# Minibinder mutations against bacterial thioredoxin

Target, bacterial thioredoxin: MAILHVTTENFEKEVLQSKEPVLVDFWATWCGPCKALGPILEEVDAELSGKVKVAKINIDEEEALASQFRVMSIPTLLLFKDGKVVNKSVGLAPKDEVLEFAKS

Starting binder: RPVEQYVLLRLSRRKGRRLERRMRRLIRRYAGGRIIINFRVRPVEDDEDVLELLRDFFRELFDRYVGDVRDPIDDIFRDVAQ

Backbone model:
């Protein structure tokens, strides 16, 4: 199955109340570097299954969430632990850097 | 390798176009291919806090990948705020 798509309806349950850290990718369909990050996130999701949850938020469909977290550019990765943002990565990055970020 | 991203300009259309034009010139002049930024204007009515956040974002971006370009960045944001 594809990576979890998070919306305003499931954000609280899937991200804020998650027992695992959650790596959240803010993206859009028209964003080339966002699309390049997609396959990388699929690999990261597979490797970190059970340890880090990977989720995506489409900023065009979820403008309120993108604004709430002050996402200024895409792609942007936020790492959530215990319902709080603990780290942020901006821009397209190779798999090794995404893995390192997810485990930070 | 160059850092590539889309920056979201949550500004009025007028301010967004002005900021985009000036930032593209700044990037072309100083970045040396080390960053690639595309822009997306997303019009909003209240953008006062947004300009400060964008200024800080570009200051941090240039500090990390380019070097000290703070004075030109500050000038652009001061002018666009008017």
């Amino acid at each position: 199955m594809a990576i979890l798509h998070v919306t305003t309806e499931n954000f609280e349950k899937e991200v804020l109340q998650s027992k695992e850290p959650v790596l959240v990718d803010f993206w859009a369909t028209w964003c080339g570097p966002c699309k390049a990050l997609g396959p990388i996130l699929e690999e990261v999701d597979a490797e970190l299954s059970g340890k880090v949850k990977v989720a995506k938020i489409n900023i065009d469909e979820e403008e309120a969430l993108a604004s709430q977290f002050r996402v200024m550019s895409i792609p942007t990765l936020l790492l959530f632990k215990d319902g709080k943002v603990v780290n942020k990565s901006v821009g397209l990055a190779p798999k090794d850097e995404v893995l390192e970020f997810a485990k930070s | 390798r160059p850092v590539e991203q889309y920056v979201l300009l949550r500004l009025s259309r007028r301010k967004g176009r002005r900021l985009e034009r000036r930032m593209r010139r700044l990037i072309r002049r100083y970045a040396g291919g080390r960053i690639i930024i595309n822009f997306r204007v997303r019009p909003v009515e209240d953008d006062e806090d947004v300009l400060e956040l964008l200024r800080d974002f570009f200051r941090e971006l240039f500090d990390r990948y380019v070097g000290d370009v703070r004075d030109p960045i500050d000038d652009i944001f001061r002018d666009v705020a008017q």

Every structure and outcome here was a computer model's prediction, and none was measured at the bench.

1. Arg40→Met changed a residue on the binder's second strand that lay against the target's Trp30. With methionine swapped in, the binder was predicted to bind much like the starting design, which remained the current lead. Met40 still met Trp30, suggesting that this contact needed no positive charge. Elsewhere, binder Arg1 lost its hydrogen bond to target Leu92, and binder Gln5 its packing against target Ser73.

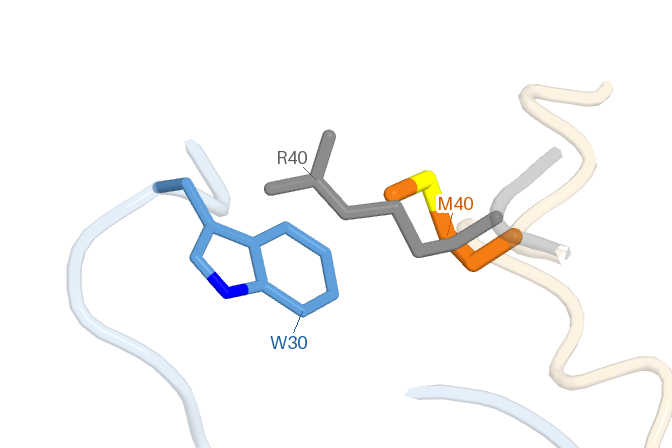
Arg40→Met beside target Trp30, with the old side chain gray, the new one orange and target residues blue. The close-ups each come from a single predicted structure, whose polar contacts are dashed; a bond that most other predictions lack is treated as absent in the text.

2. Phe57→Ser replaced a ring on the binder's second helix that covered the target's Met72, Ser73 and Val90. Put simply, the modelled binder stuck less tightly. Ser57 only grazed Met72, and the same Arg1 and Gln5 contacts disappeared as in step 1. A small polar side chain probably left this largely hydrophobic patch uncovered.

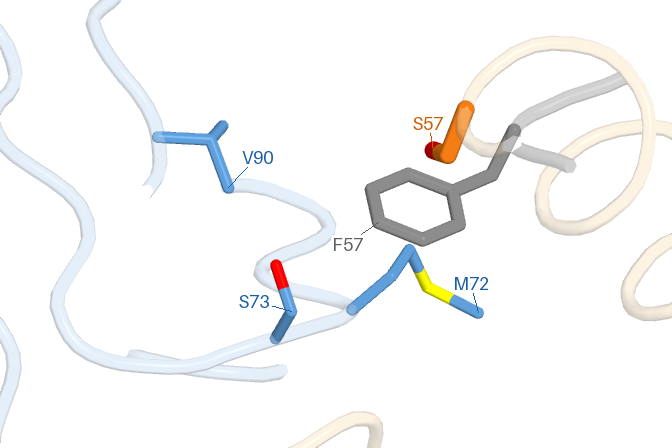
Phe57→Ser with target Met72, Ser73 and Val90.

3. Arg42→Ile removed a second-strand arginine that hydrogen-bonded to the backbone of the target's Ile59 and formed salt bridges with its Asp60 and Glu63. The predicted interface was plausibly as stable as before. Ile42 made no lasting contact, and binder Arg1 again lost its hydrogen bond. Such polar pairings may have added little because water competes for them.

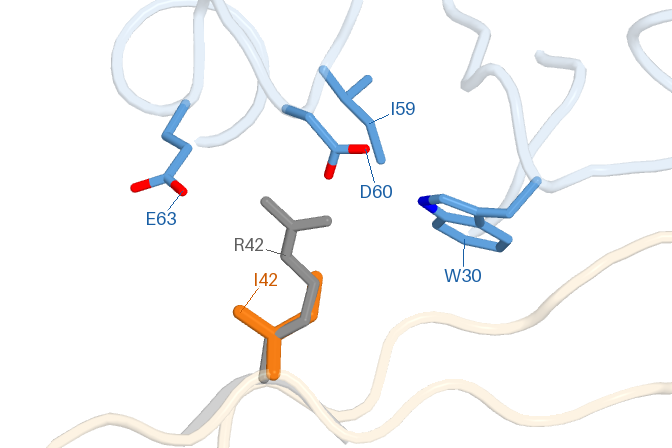
Arg42→Ile with target Trp30, Ile59, Asp60 and Glu63.

4. Arg40→Glu reversed the charge of the binder residue resting on the target's Trp30. Predicted binding improved, and this design became the current lead. Glu40 still lay against Trp30, while binder Arg1 lost its hydrogen bond and binder Arg42 its salt bridge to target Glu63. The contacts did not explain the gain. Since neutral methionine had made no difference, the negative charge may have mattered, perhaps by offsetting the binder's many arginines.

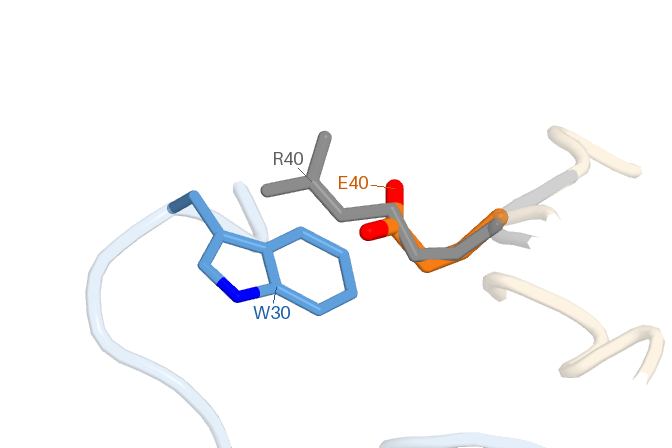
Arg40→Glu beside target Trp30.

5. Gln5→Met altered a first-strand residue that touched and hydrogen-bonded to the target's Ser73. The swap gave a stronger binder in the prediction and became the current lead, with Glu40 retained. Met5 gave up the hydrogen bond but lay across the target's Ser73, Val90 and Gly91. Its long, flexible, nonpolar side chain probably buried enough surface to outweigh that loss.

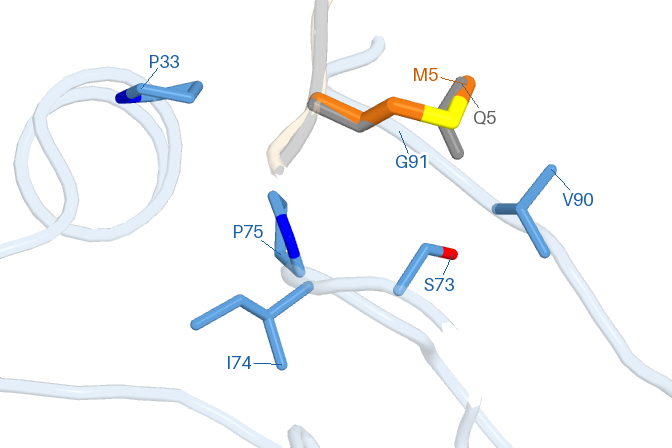
Gln5→Met with target residues including Ser73, Val90 and Gly91.

6. Arg42→Ile was tried again in the current lead, where the arginine held only its salt bridge to the target's Asp60. The binder was expected to stick just as before. Ile42 again found no steady partner, supporting the idea that the salt bridge was dispensable.

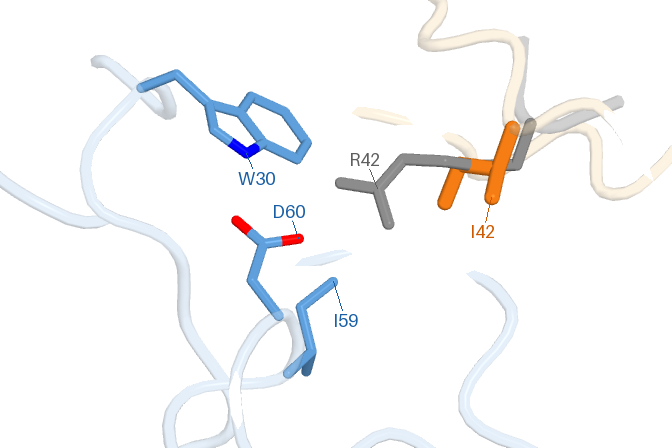
Arg42→Ile with target Trp30, Ile59 and Asp60.

7. Met5→Ile put a branched side chain where methionine had spanned the target's Ser73, Val90 and Gly91. The modelled interface was plausibly less stable, so Met5 stayed. Ile5 reached Ser73 and Val90 but not Gly91. Binder Val3 also lost contact with Gly91, and binder Glu4 lost its backbone hydrogen bond to target Leu92. Hydrophobicity alone seemed insufficient: the shorter, bulkier-based side chain may have kept this end of the strand from settling.

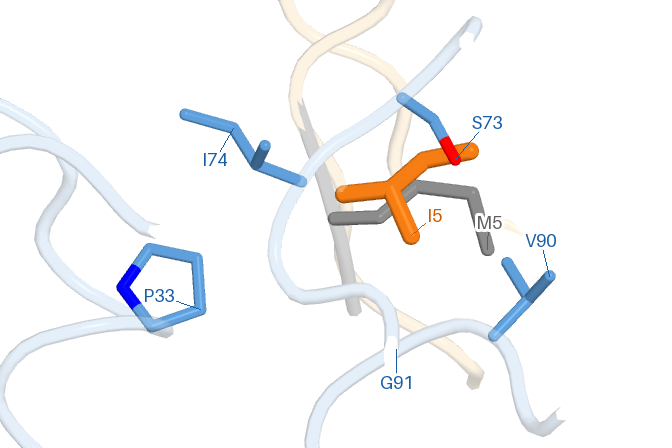
Met5→Ile with target residues including Ser73, Val90 and Gly91.

8. Asp56→Glu lengthened a residue on the binder's second helix that had no persistent contact with the target. Computed binding was preserved. Glu56 made none either, and keeping the same charge away from the interface presumably changed little.

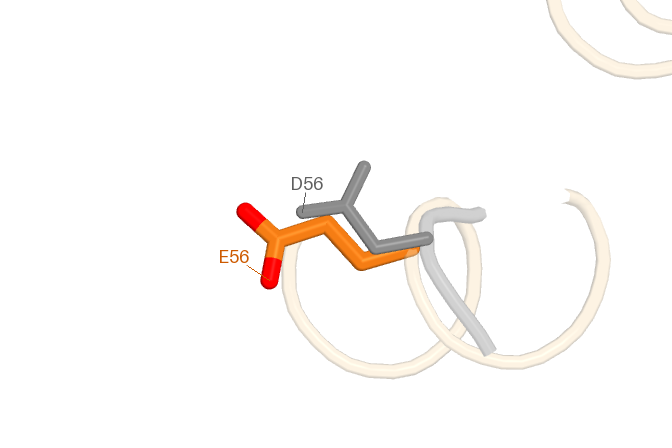
Asp56→Glu, with no target residue near enough to be drawn.

9. Leu8→Val shortened a first-strand residue that, in the current lead, touched the target's Trp30, Ile59 and Met72 and shared a backbone hydrogen bond with Met72. With valine in place, predicted binding matched the current lead. Val8 lost the packing but kept the hydrogen bond, suggesting that the backbone pairing mattered more here.

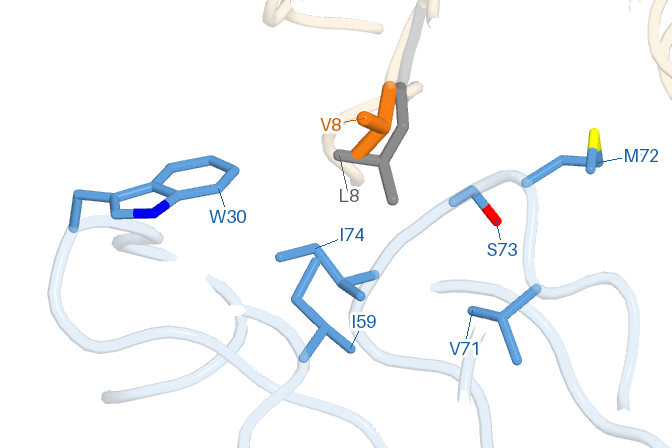
Leu8→Val with target residues including Trp30, Ile59 and Met72.

10. Tyr65→His changed a second-helix residue that only brushed the target's Val90. The modelled binder held on as tightly as before. His65 had no regular contact with the target, so the original touch had probably been worth little.

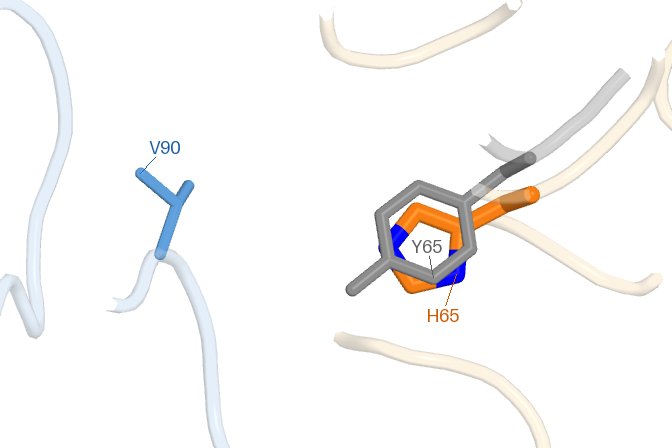
Tyr65→His near target Val90.

11. Tyr6→Thr removed a first-strand ring that lay against Trp30, Cys31 and Pro33 at the target's active site, from a residue whose backbone hydrogen-bonded to that of target Ile74. The interface was predicted to be about as stable as before. Thr6 kept the Trp30 contact and the backbone bond, which apparently sufficed without the ring.

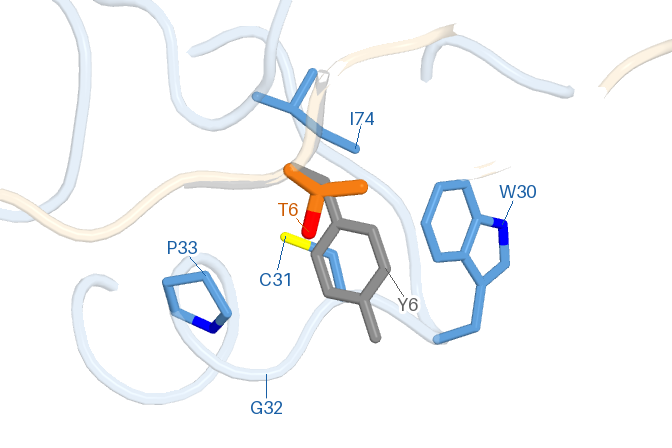
Tyr6→Thr with target residues including Trp30, Cys31, Pro33 and Ile74.

12. Val7→Ala trimmed a first-strand residue in only light contact with the target's Met72 and Ser73. Predicted binding was unchanged. Ala7 skimmed the same residues, and binder Leu8 gained a contact with Ser73. The valine side chain had probably contributed little to the interface.

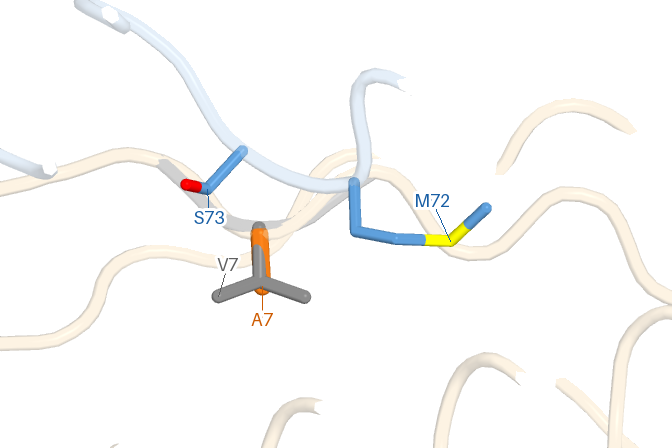
Val7→Ala with target Met72 and Ser73.

13. Glu4→Pro replaced a first-strand residue that touched the target's Pro33 and made a backbone hydrogen bond with its Leu92. The swap left the binder level with the current lead in the prediction. Pro4 kept both interactions and added packing against Leu92, while binder Met5 lost contact with target Ser73. Proline has no amide hydrogen, so the bond presumably used its carbonyl, and the packing changes may have cancelled out.

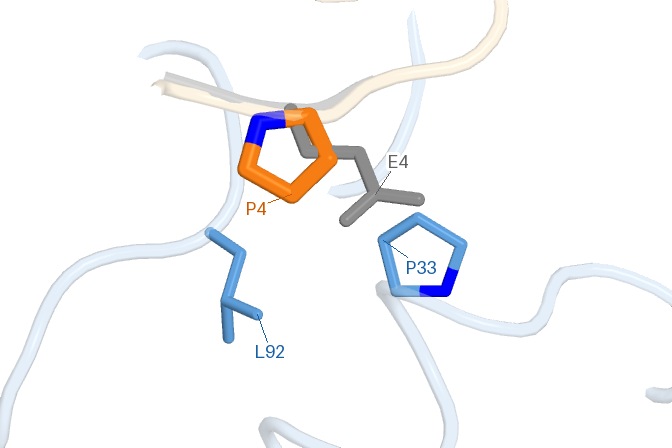
Glu4→Pro with target Pro33 and Leu92.

14. Leu53→Gly stripped away a second-helix side chain that rested on the target's Arg70 and Met72. The binder was predicted to stick just as well. Gly53 came only marginally close to either residue. Binder Leu54 and Phe57 may have covered Met72 adequately without the leucine.

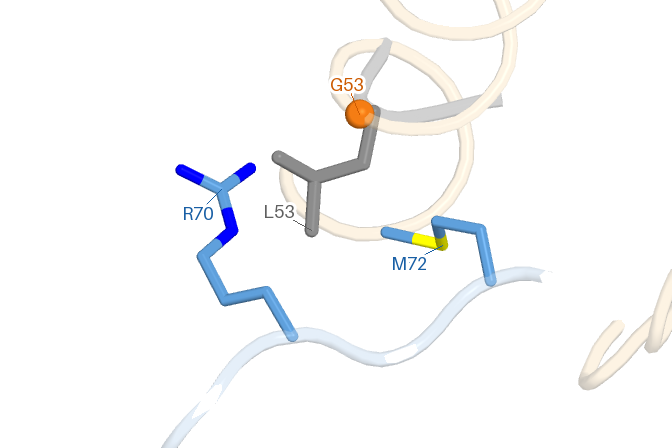
Leu53→Gly with target Arg70 and Met72.

15. Tyr6→Lys introduced a positive charge where the ring had met the target's Trp30, Cys31 and Pro33. The computed interface was plausibly less stable, and Tyr6 stayed. Lys6 kept all those contacts and the backbone bond to target Ile74, so lost contacts were not the explanation. Because the smaller threonine had been tolerated, the likelier cost was a charge against a nonpolar surface.

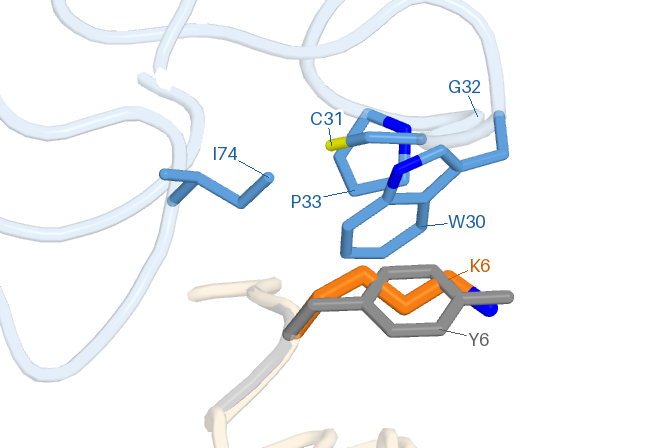
Tyr6→Lys with target residues including Trp30, Cys31, Pro33 and Ile74.

16. Leu8→Ile moved the branch point of the side chain touching the target's Trp30, Ile59 and Met72. Modelled binding was preserved. Ile8 packed against target Ile74 instead and kept the backbone bond to Met72. As with valine, the exact packing seemed secondary to the strand pairing.

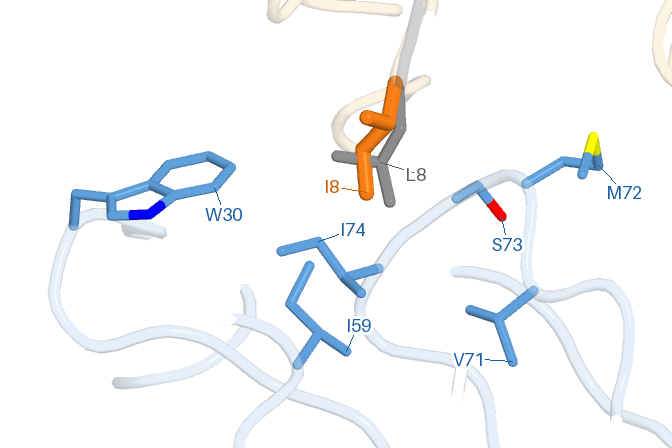
Leu8→Ile with target residues including Trp30, Ile59, Met72 and Ile74.

17. Tyr6→Ile exchanged the ring beside the target's Trp30, Cys31 and Pro33 for an aliphatic side chain. The resulting binder was expected to bind like the current lead. Ile6 retained those contacts and the backbone bond to target Ile74, again suggesting that aromaticity was optional.

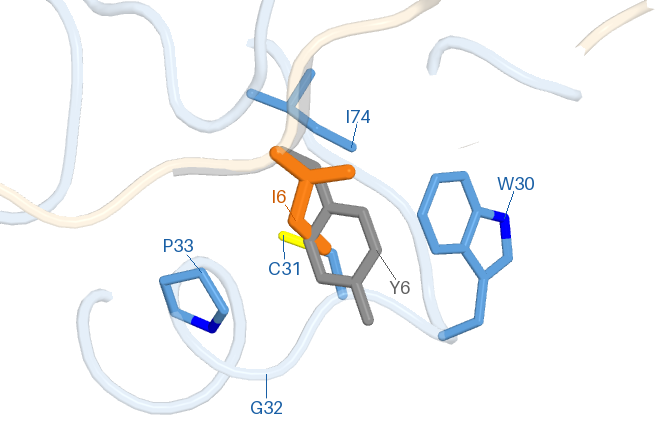
Tyr6→Ile with target residues including Trp30, Cys31, Pro33 and Ile74.

18. Tyr6→Trp enlarged the ring that met the target's Trp30, Cys31 and Pro33. In the prediction, the binder stuck neither more nor less tightly. Trp6 made the same contacts as tyrosine, including the backbone bond to target Ile74. The site appeared to accept uncharged side chains of very different sizes without rewarding bulk.

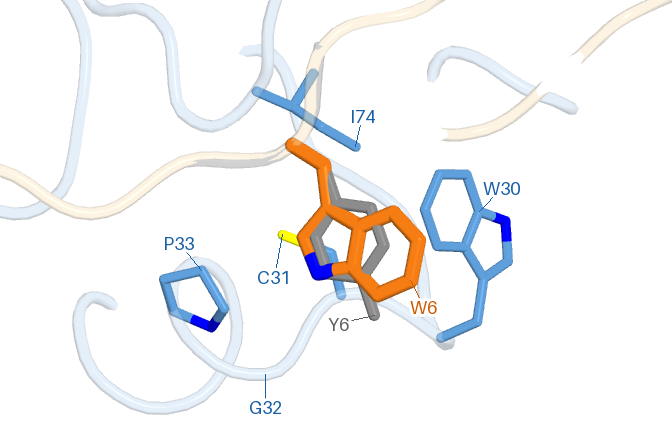
Tyr6→Trp with target residues including Trp30, Cys31, Pro33 and Ile74.

The best design overall was the one from step 5, carrying Gln5→Met/Arg40→Glu. It was predicted to bind far better than the starting design, and its interface was modelled with confidence.

Final binder: RPVEMYVLLRLSRRKGRRLERRMRRLIRRYAGGRIIINFEVRPVEDDEDVLELLRDFFRELFDRYVGDVRDPIDDIFRDVAQ

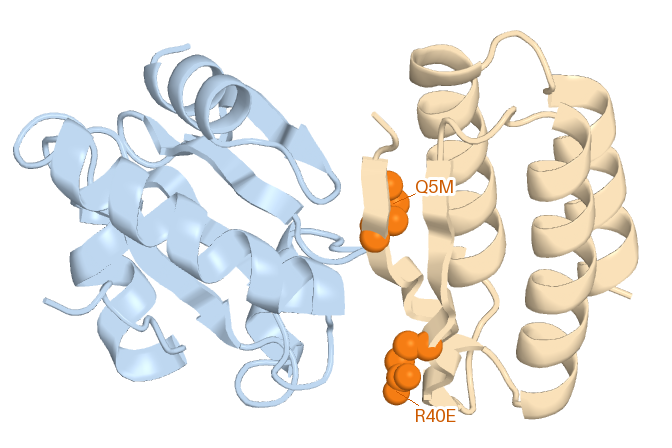
The whole final complex, with the target pale blue, the binder pale orange and the side chains that differ from the start as orange spheres.

Against this target, the predictions favored a binder strand whose backbone paired with the target's loops: binder position 4 with Leu92, 6 with Ile74 and 8 with Met72. Binder Arg10 added a hydrogen bond to the backbone of target Val71, although it was never varied.

Among the binder's side chains, the predictions favored long, unbranched methionine at position 5, reaching the target's Val90 and Gly91, and large, hydrophobic phenylalanine at 57, over the target's Met72, Ser73 and Val90. At position 40, beside target Trp30, they preferred glutamate to arginine or methionine, for reasons that remained unclear. Position 6 accepted every uncharged residue tried, and position 8 accepted leucine, valine or isoleucine. The individual substitutions at 4, 7, 42, 53, 56 and 65 made little difference. The changes to avoid, by these predictions, were shrinking Phe57 to a small polar residue, replacing Met5 with branched isoleucine, and putting lysine's positive charge at position 6 against the target's active site.